Antibody Fv variants against a PilZ domain-containing protein

The target was a PilZ domain-containing protein: MIQDTRRAPRRQPTDLVPVTDMLSEAQIGRLGNVSETGMLLLASVPLHDDALYQLRFALPERAGRATEIDVGVHLLWSEAAHAPGQAWAGFRFLTMSEPHRQRLRAWIAEEHLV

The starting Fv, numbered sequentially along each chain, was: VH: QITLKESGPTLVKPTQTLTLTCTVSGFSKHPVEYHWIRQPPGKALEWLGVILHDGGTNYNAAFMSRLTITKDNSKNQVVLTMNNMDPVDTATYYCARFSIWKGFFAYWGQGTLVTVSS VL: DIQMTQSPSSLSASVGDRVTITCKASQDIRNRLAWYQQKPGKAPKLLIYDARNIHTGVPDRFSGSGYGTDFTFTISSLQPEDIATYFCQQQDSLPFTFGQGTKLEIK

A model of the two together, with the target as the first chain:
């Protein structure tokens, strides 16, 4: 029996996690789920297909702490969400510091503790 | 928005080959997979196999010797072929779409009952 | 293959009752469990994914919990339209496997 590896492990936060465009400093949506290699965003602003972004979000940690993750991303696809003015957006990660990558990996692995 | 519909014969004789077509309507901009799942009358659902976004396949070992799943992107169709049908293969056959990015099966076809009998 | 053992196999309850159904996996499946409602002659309808996430449009009286091998599905206040068969599915390992279902009836 082998785990289904076609999909990298993903974690959906239980609380709302805002996502900020680091260049504009504007909040562009909230985190849908995240893996080591990409993220799903529920966007509240228009995004440009195939564009590159620099994004920031805070991983909720136990004991009320949060760890900020900075990531360079490539928008792969977007599609209208149920609510007007919102869209689902899928990004692949292009750049992330190794400390942030390790923190993200650990956070995804810790899903069972919540 | 997204719909899936199974079509094909409803009666097949033992030893014949079953071919079912899942026609997908609606547009998906993200990668998805199409799975075939069947339900014998009064019994649990059984997973048959999947065709991935890139065309790769994975089959349940119990059926892999007689099962083929193919995809025609130009027609938005996913096709199940199952050789050497037997009365125990009588079931409602479903196609279902799995969203890799969202992690669930929210879109199922209505199903088609296939009866295998002399 | 991962065996999914669901209990009870059938259940009779009154409108307004709290209903609980359990599902056990033969090995660790993390949170990769879904709950479905199926009415006669219809395709399964997704209610809960990843053990506890309520799918869009599903009433909040439906909930799920669990991790690893033991999972629980709850209807907090049973309604007449909830008459159906309910079953779980693991999505951790291929082949995906399903519970045999719980037939829910109203007294």
């Amino acid at each position: 029996m082998i785990q289904d590896t076609r999909r990298a492990p993903r974690r959906q936060p239980t609380d709302l996690v805002p996502v900020t465009d680091m260049l504009s400093e504007a909040q562009i949506g909230r985190l849908g789920n995240v893996s080591e290699t990409g993220m799903l965003l529920l966007a509240s602003v228009p995004l440009h297909d195939d564009a590159l972004y620099q994004l920031r979000f805070a991983l909720p940690e136990r004991a009320g702490r949060a760890t900020e993750i900075d990531v360079g991303v490539h928008l792969l696809w977007s599609e209208a969400a149920h609510a007007p003015g919102q869209a689902w957006a899928g990004f692949r990660f292009l750049t992330m510091s190794e400390p942030h990558r390790q923190r993200l990996r650990a956070w995804i692995a810790e899903e069972h503790l919540v | 928005q997204i719909t899936l519909k199974e079509s094909g014969p409803t009666l097949v004789k033992p030893t014949q080959t079953l071919t079912l077509t899942c026609t997908v309507s609606g547009f998906s901009k993200h990668p998805v997979e199409y799975h075939w799942i069947r339900q014998p009358p009064g019994k649990a659902l059984e997973w048959l196999g999947v065709i991935l976004h890139d065309g790769g396949t994975n089959y349940n070992a119990a059926f892999m010797s007689r099962l083929t799943i193919t995809k025609d992107n130009s027609k938005n169709q996913v096709v199940l072929t199952m050789n050497n049908m037997d009365p125990v293969d009588t079931a409602t056959y479903y196609c279902a779409r799995f969203s890799i990015w969202k992690g669930f099966f929210a879109y199922w076809g209505q199903g088609t009952l296939v009866t295998v009998s002399s | 293959d991962i065996q999914m053992t669901q209990s009870p196999s059938s259940l009779s309850a009154s409108v307004g009752d709290r209903v609980t159904i359990t599902c056990k996996a033969s090995q660790d499946i993390r949170n990769r469990l879904a709950w479905y409602q199926q009415k006669p002659g219809k395709a399964p309808k997704l209610l809960i994914y990843d053990a506890r996430n309520i799918h869009t449009g599903v009433p909040d009286r439906f909930s799920g919990s669990g991790y690893g091998t033991d999972f629980t599905f709850t209807i907090s206040s049973l309604q007449p339209e909830d008459i159906a068969t309910y079953f779980c599915q693991q999505q951790d390992s291929l082949p995906f496997t399903f519970g045999q279902g719980t037939k829910l009836e109203i007294k």

Every structure and binding effect described here was computed, not measured.

Round 1. VH Trp101 to Met was paired with VL Asp92 to Tyr. The tryptophan lay against target Arg10, Met39, Leu76, Trp77, Gly90 and Phe91, while the aspartate shared a backbone hydrogen bond with target Asp4. With both swaps applied, contact was predicted to weaken. No reliable pose emerged; losing the broad indole ring was a plausible cause, though neither swap was isolated.

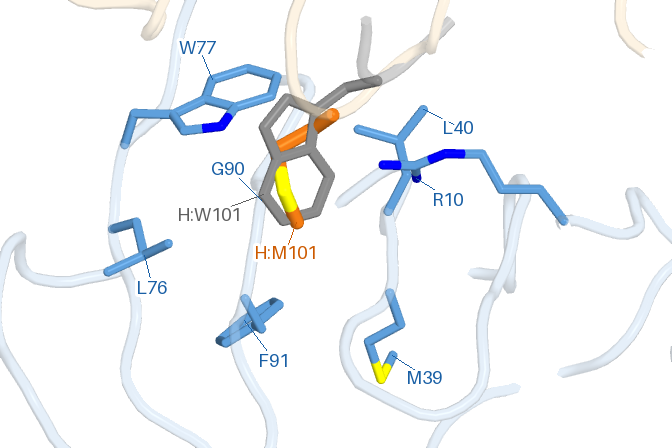
VH Trp101 to Met near target Met39, Leu76 and Trp77, with the old side chain gray, the new orange and target residues blue. Here and below, any dashes link polar atoms that lie close in one sampled model; only those that persist from model to model count as bonds in the text.

Round 2. VH Phe98 to Trp enlarged a CDR-H3 residue that grazed target Arg7. Once swapped, the binder was expected to grip more loosely than the baseline. Its placement was uncertain, so contacts offered no explanation.

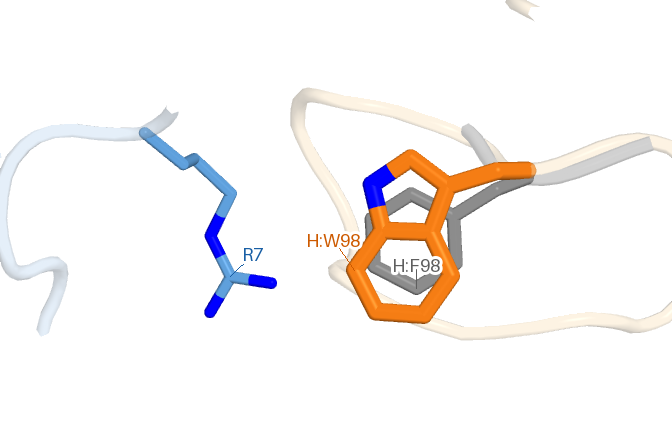
VH Phe98 to Trp near target Arg7, with the variant laid onto the earlier pose.

Round 3. VL Asn31 to Tyr and VL Asp92 to Tyr replaced residues hydrogen-bonded to target Glu111 and Asp4, respectively. Applied to the baseline, the pair disfavored predicted binding. The complex could not be modelled confidently, but bulky rings may have suited one or both polar sites poorly.

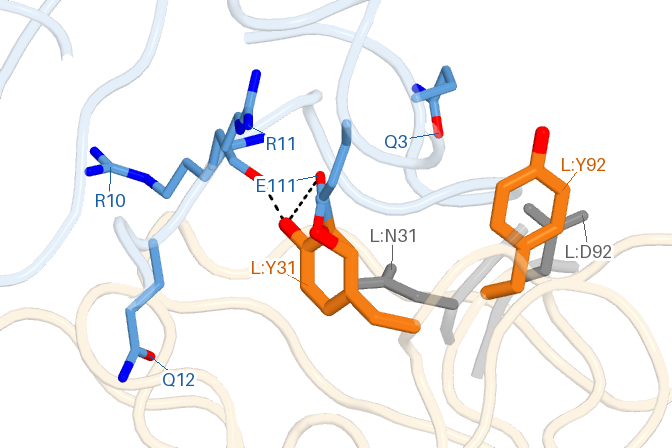
VL Asn31 to Tyr and VL Asp92 to Tyr, with target Gln3, Arg10, Gln12 and Glu111.

Round 4. VH Leu52 to Glu came with VL Leu94 to Asn. The first leucine rested on target Arg6, and the second brushed target Met1 and Ile2. So edited, the binder was predicted to bind more strongly and became the baseline. VH Glu52 formed a salt bridge with target Arg6 and VL Asn94 hydrogen-bonded to target Arg7, while VH Lys102 left target Glu79 and Trp88. Polar groups perhaps suited this arginine-rich stretch, but neither swap could be credited alone.

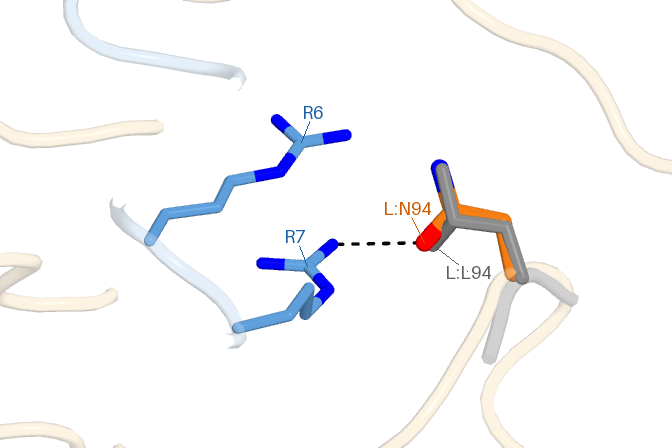
VL Leu94 to Asn near target Arg6 and Arg7, with the old binder laid onto the new pose.

Round 5. VH Glu52 to Tyr removed the acid paired with target Arg6. The modelled complex was about as tight as the baseline, which stayed. Tyrosine lay against that arginine, and VL Asn94 lost its bond to target Arg7, suggesting that neither polar contact was essential.

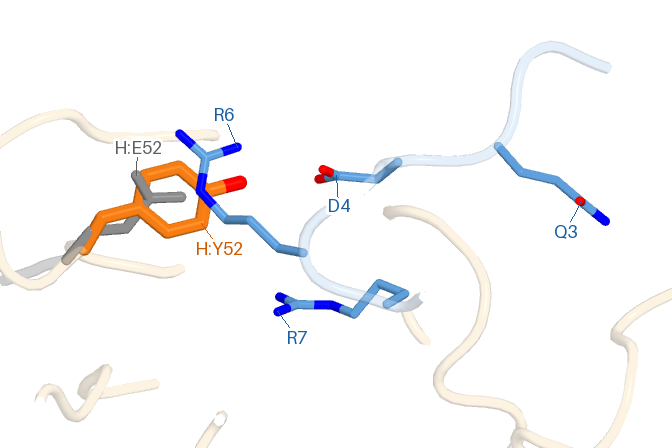
VH Glu52 to Tyr near target Arg6 and Arg7.

Round 6. VL Asn94 to Tyr changed a hydrogen-bond partner of target Arg7. When it was applied, predicted binding persisted roughly unchanged, and the baseline stood. Tyrosine kept that bond and added a backbone one to target Thr5. VH Lys102 regained target Glu79 and Trp88 while VH Glu52 lost its salt bridge, so gains and losses may have cancelled.

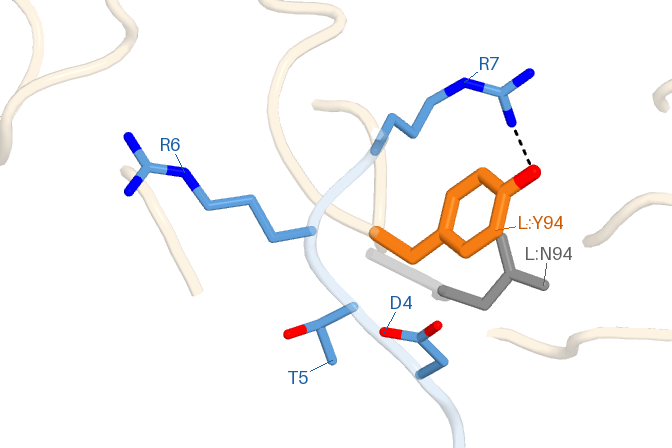
VL Asn94 to Tyr near target Thr5, Arg6 and Arg7.

Round 7. VH His30 to Phe altered a CDR-H1 residue that touched target Trp77 and hydrogen-bonded to target Glu79. Once it was made, the computed grip was far looser than the baseline's. No dependable pose resulted, but a ring without polar atoms was probably a poor neighbor for that acid.

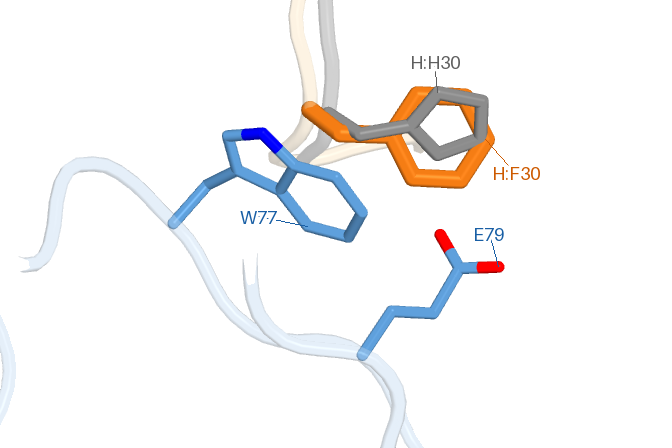
VH His30 to Phe near target Trp77 and Glu79.

Round 8. VH Trp101 to Val accompanied VL Phe96 to Gln. The tryptophan covered target Arg10, Met39, Leu76, Trp77 and Gly90, and the phenylalanine met target Arg7. Together the swaps were predicted to disfavor binding heavily. The pose was unresolved; valine was probably too small for this largely hydrophobic patch, though the VL swap may have contributed.

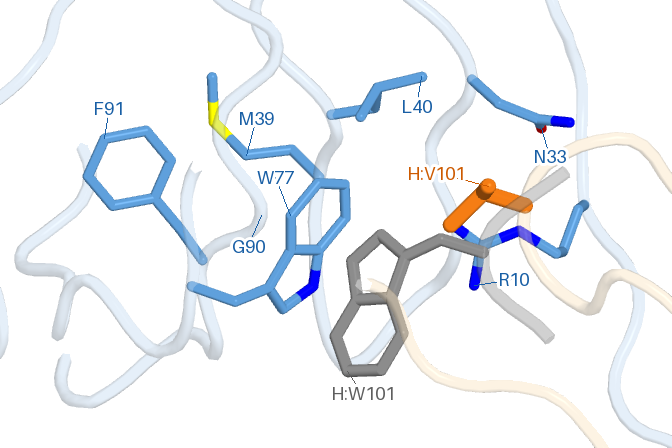
VH Trp101 to Val near target Arg10, Met39 and Trp77.

Round 9. VH Glu52 to Leu was combined with VL Gln91 to Asp. The glutamate bridged to target Arg6, and the glutamine skimmed target Arg7. The edited binder was expected to bind about as strongly and was not kept. Leucine found no steady partner and aspartate scarcely reached Arg7, again suggesting a dispensable salt bridge.

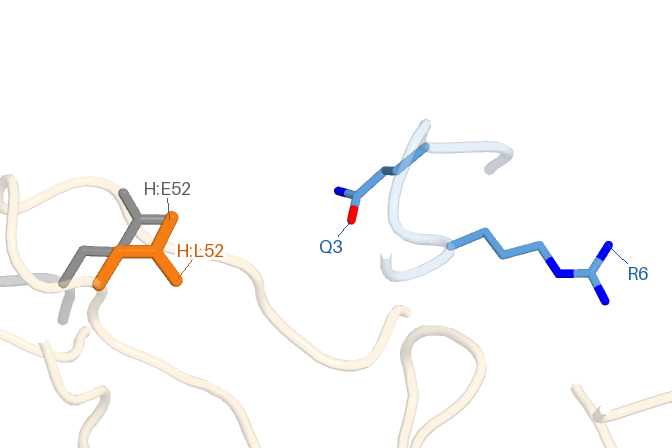
VH Glu52 to Leu near target Gln3 and Arg6.

Round 10. VH Ala106 to Asp changed a CDR-H3 residue with no lasting target contact. The modelled complex was far tighter, and this variant became the baseline. The aspartate sat near target Glu79, normally a repulsive pairing, but the pose shifted. VH Arg97 and Lys102 both formed salt bridges to Glu79, the lysine also met target Trp88, and VH His30 lost its hydrogen bond. The benefit therefore seemed indirect.

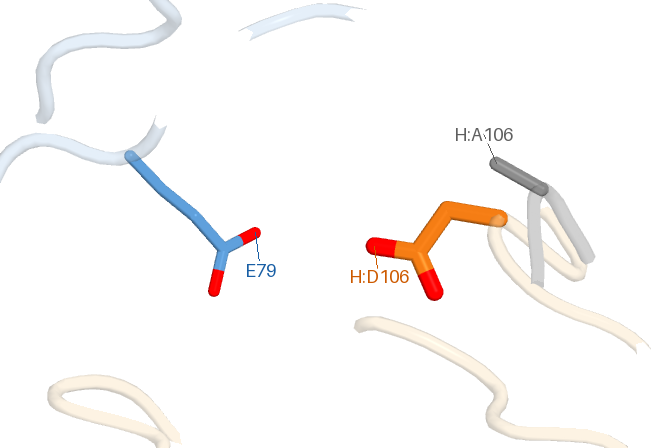
VH Ala106 to Asp near target Glu79, with the old binder laid onto the new pose.

Round 11. VH Glu52 to Ser shortened the side chain bridging to target Arg6. With it applied, predicted binding held about level, and the baseline remained. Serine made no steady contact, implying that this position contributed little.

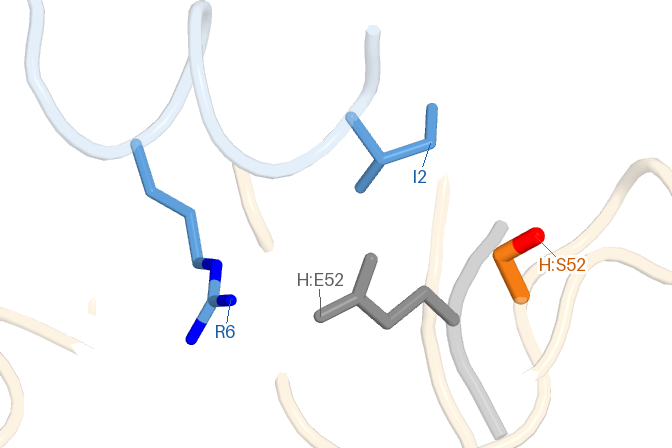
VH Glu52 to Ser near target Ile2 and Arg6.

Round 12. VH His30 to Phe was tried on the newer baseline, where histidine touched only target Trp77. Once swapped, the binder was predicted to grip far more loosely. Phenylalanine pressed against target Trp77 and Glu79. With no hydrogen bond to the target left to lose, the cost may have come from covering a charge with a nonpolar ring.

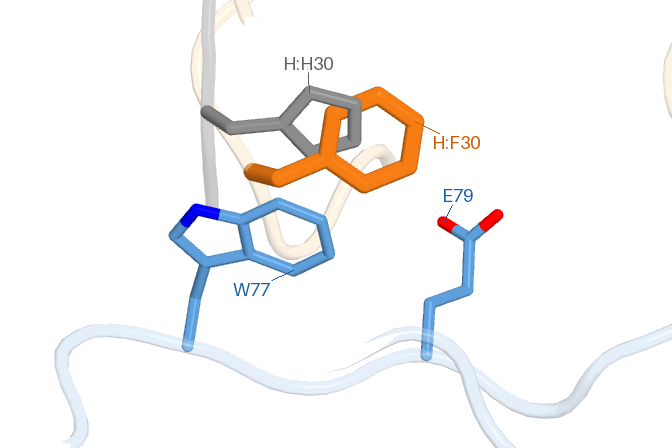
VH His30 to Phe beside target Trp77 and Glu79.

Round 13. VH Lys102 to Pro replaced a residue that paired with target Glu79 and leaned on target Trp88. Applied to the baseline, it strongly disfavored computed binding. In a shifted pose, proline touched target Leu40 and made a backbone hydrogen bond to target Asn33, while VH Trp101 left target Leu76 and Trp77. Both the lost charge and a constrained loop probably mattered.

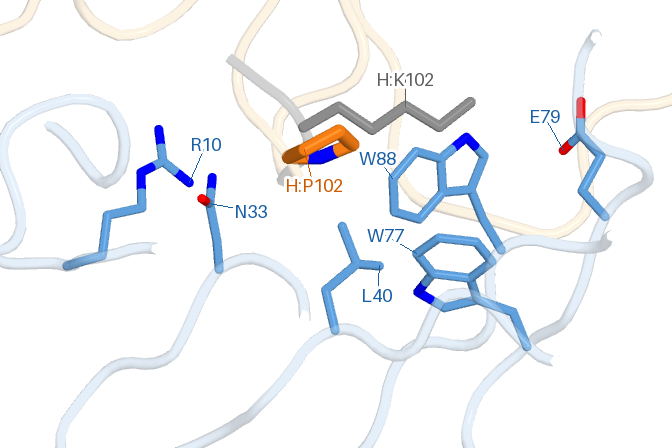
VH Lys102 to Pro near target Asn33, Leu40, Glu79 and Trp88.

Round 14. VH Lys29 to Phe joined VH His30 to Ile. The lysine grazed target Trp77, and the histidine rested on it. So edited, the binder was expected to bind far less strongly. Phenylalanine stayed peripheral, while isoleucine contacted target Trp77 and Glu79. This fitted a penalty for nonpolar groups beside that acid, although the swaps were not separated.

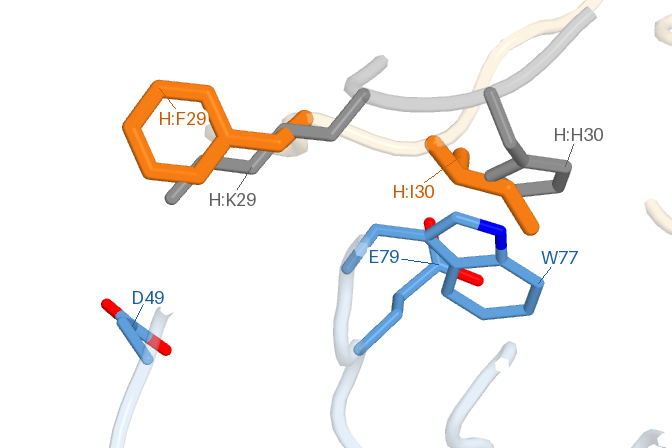
VH Lys29 to Phe and VH His30 to Ile near target Asp49, Trp77 and Glu79.

Round 15. VH Tyr107 to Leu removed a ring lying against target His82. The predicted complex was looser than the baseline. Leucine held no steady contact, the pose moved, and VH Lys102 lost its salt bridge, suggesting that the ring had helped seat CDR-H3.

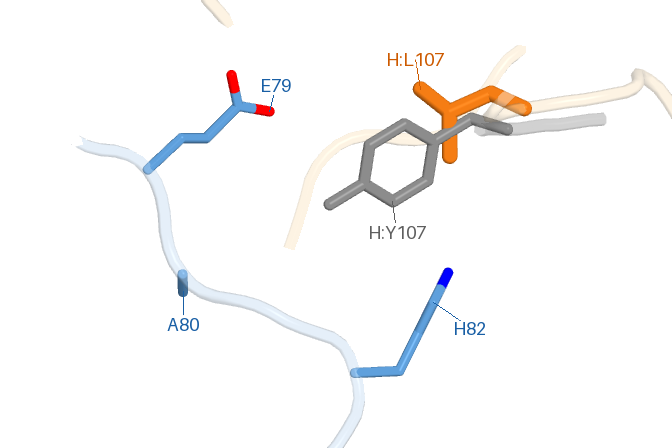
VH Tyr107 to Leu near target Glu79, Ala80 and His82.

Round 16. VH Lys29 to Val changed a residue that only brushed target Trp77. When it was applied, computed binding stayed much the same, and the baseline was retained. Valine settled against that tryptophan, apparently adding little.

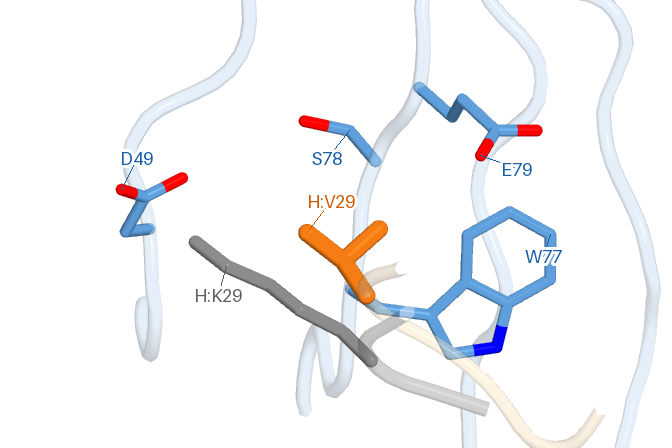
VH Lys29 to Val near target Asp49 and Trp77.

Round 17. VL His55 to Asp altered a CDR-L2 residue without a steady target partner. Once it was made, the binder was predicted to grip more tightly than the baseline, and the swap was kept. Aspartate only grazed target His82, while VH Glu52 lost its salt bridge and VL Asp92 its backbone bond. The contacts did not explain the gain.

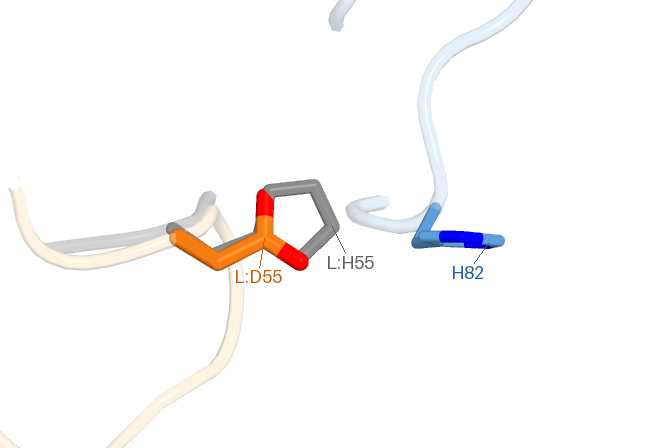
VL His55 to Asp near target His82.

The best design carried VH Leu52 to Glu, VH Ala106 to Asp, VL His55 to Asp and VL Leu94 to Asn. It had a confidently modelled interface and was predicted to bind far better than the start: VH: QITLKESGPTLVKPTQTLTLTCTVSGFSKHPVEYHWIRQPPGKALEWLGVIEHDGGTNYNAAFMSRLTITKDNSKNQVVLTMNNMDPVDTATYYCARFSIWKGFFDYWGQGTLVTVSS VL: DIQMTQSPSSLSASVGDRVTITCKASQDIRNRLAWYQQKPGKAPKLLIYDARNIDTGVPDRFSGSGYGTDFTFTISSLQPEDIATYFCQQQDSNPFTFGQGTKLEIK

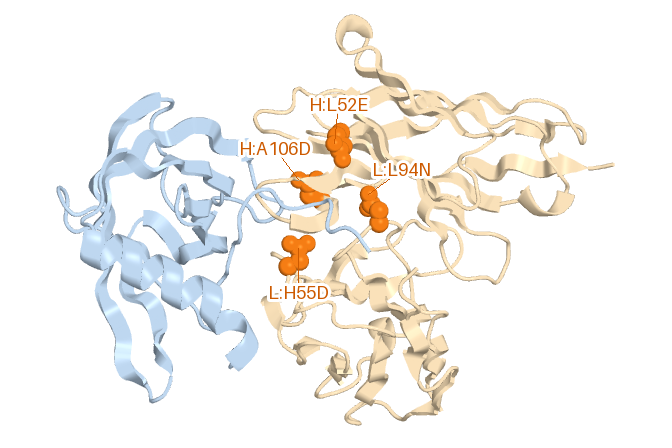
The final complex, with the target pale blue, the binder pale orange and side chains differing from the start as orange spheres.

The predictions favored an interface built on CDR-H3: a large aromatic at VH 101 over target Leu40, Leu76, Trp77, Gly90 and Phe91, basic side chains at VH 97 and 102 for target Glu79, and a ring at VH 107 against target His82. They also favored histidine at VH 30 beside target Trp77, and aspartate at VH 106 and VL 55, apparently for indirect reasons. VL Asn31, Tyr49 and Arg52 supplied hydrogen bonds to target Glu111, Gln12 and Val114, though none was varied alone. VH 29, VH 52 and VL 94 tolerated some change.

The swaps to avoid were nonpolar residues at VH 30, tryptophan at VH 98, proline at VH 102 and leucine at VH 107. Smaller residues at VH 101 and tyrosines at VL 31 and 92 also fared poorly in the predictions, but were tried only in paired swaps.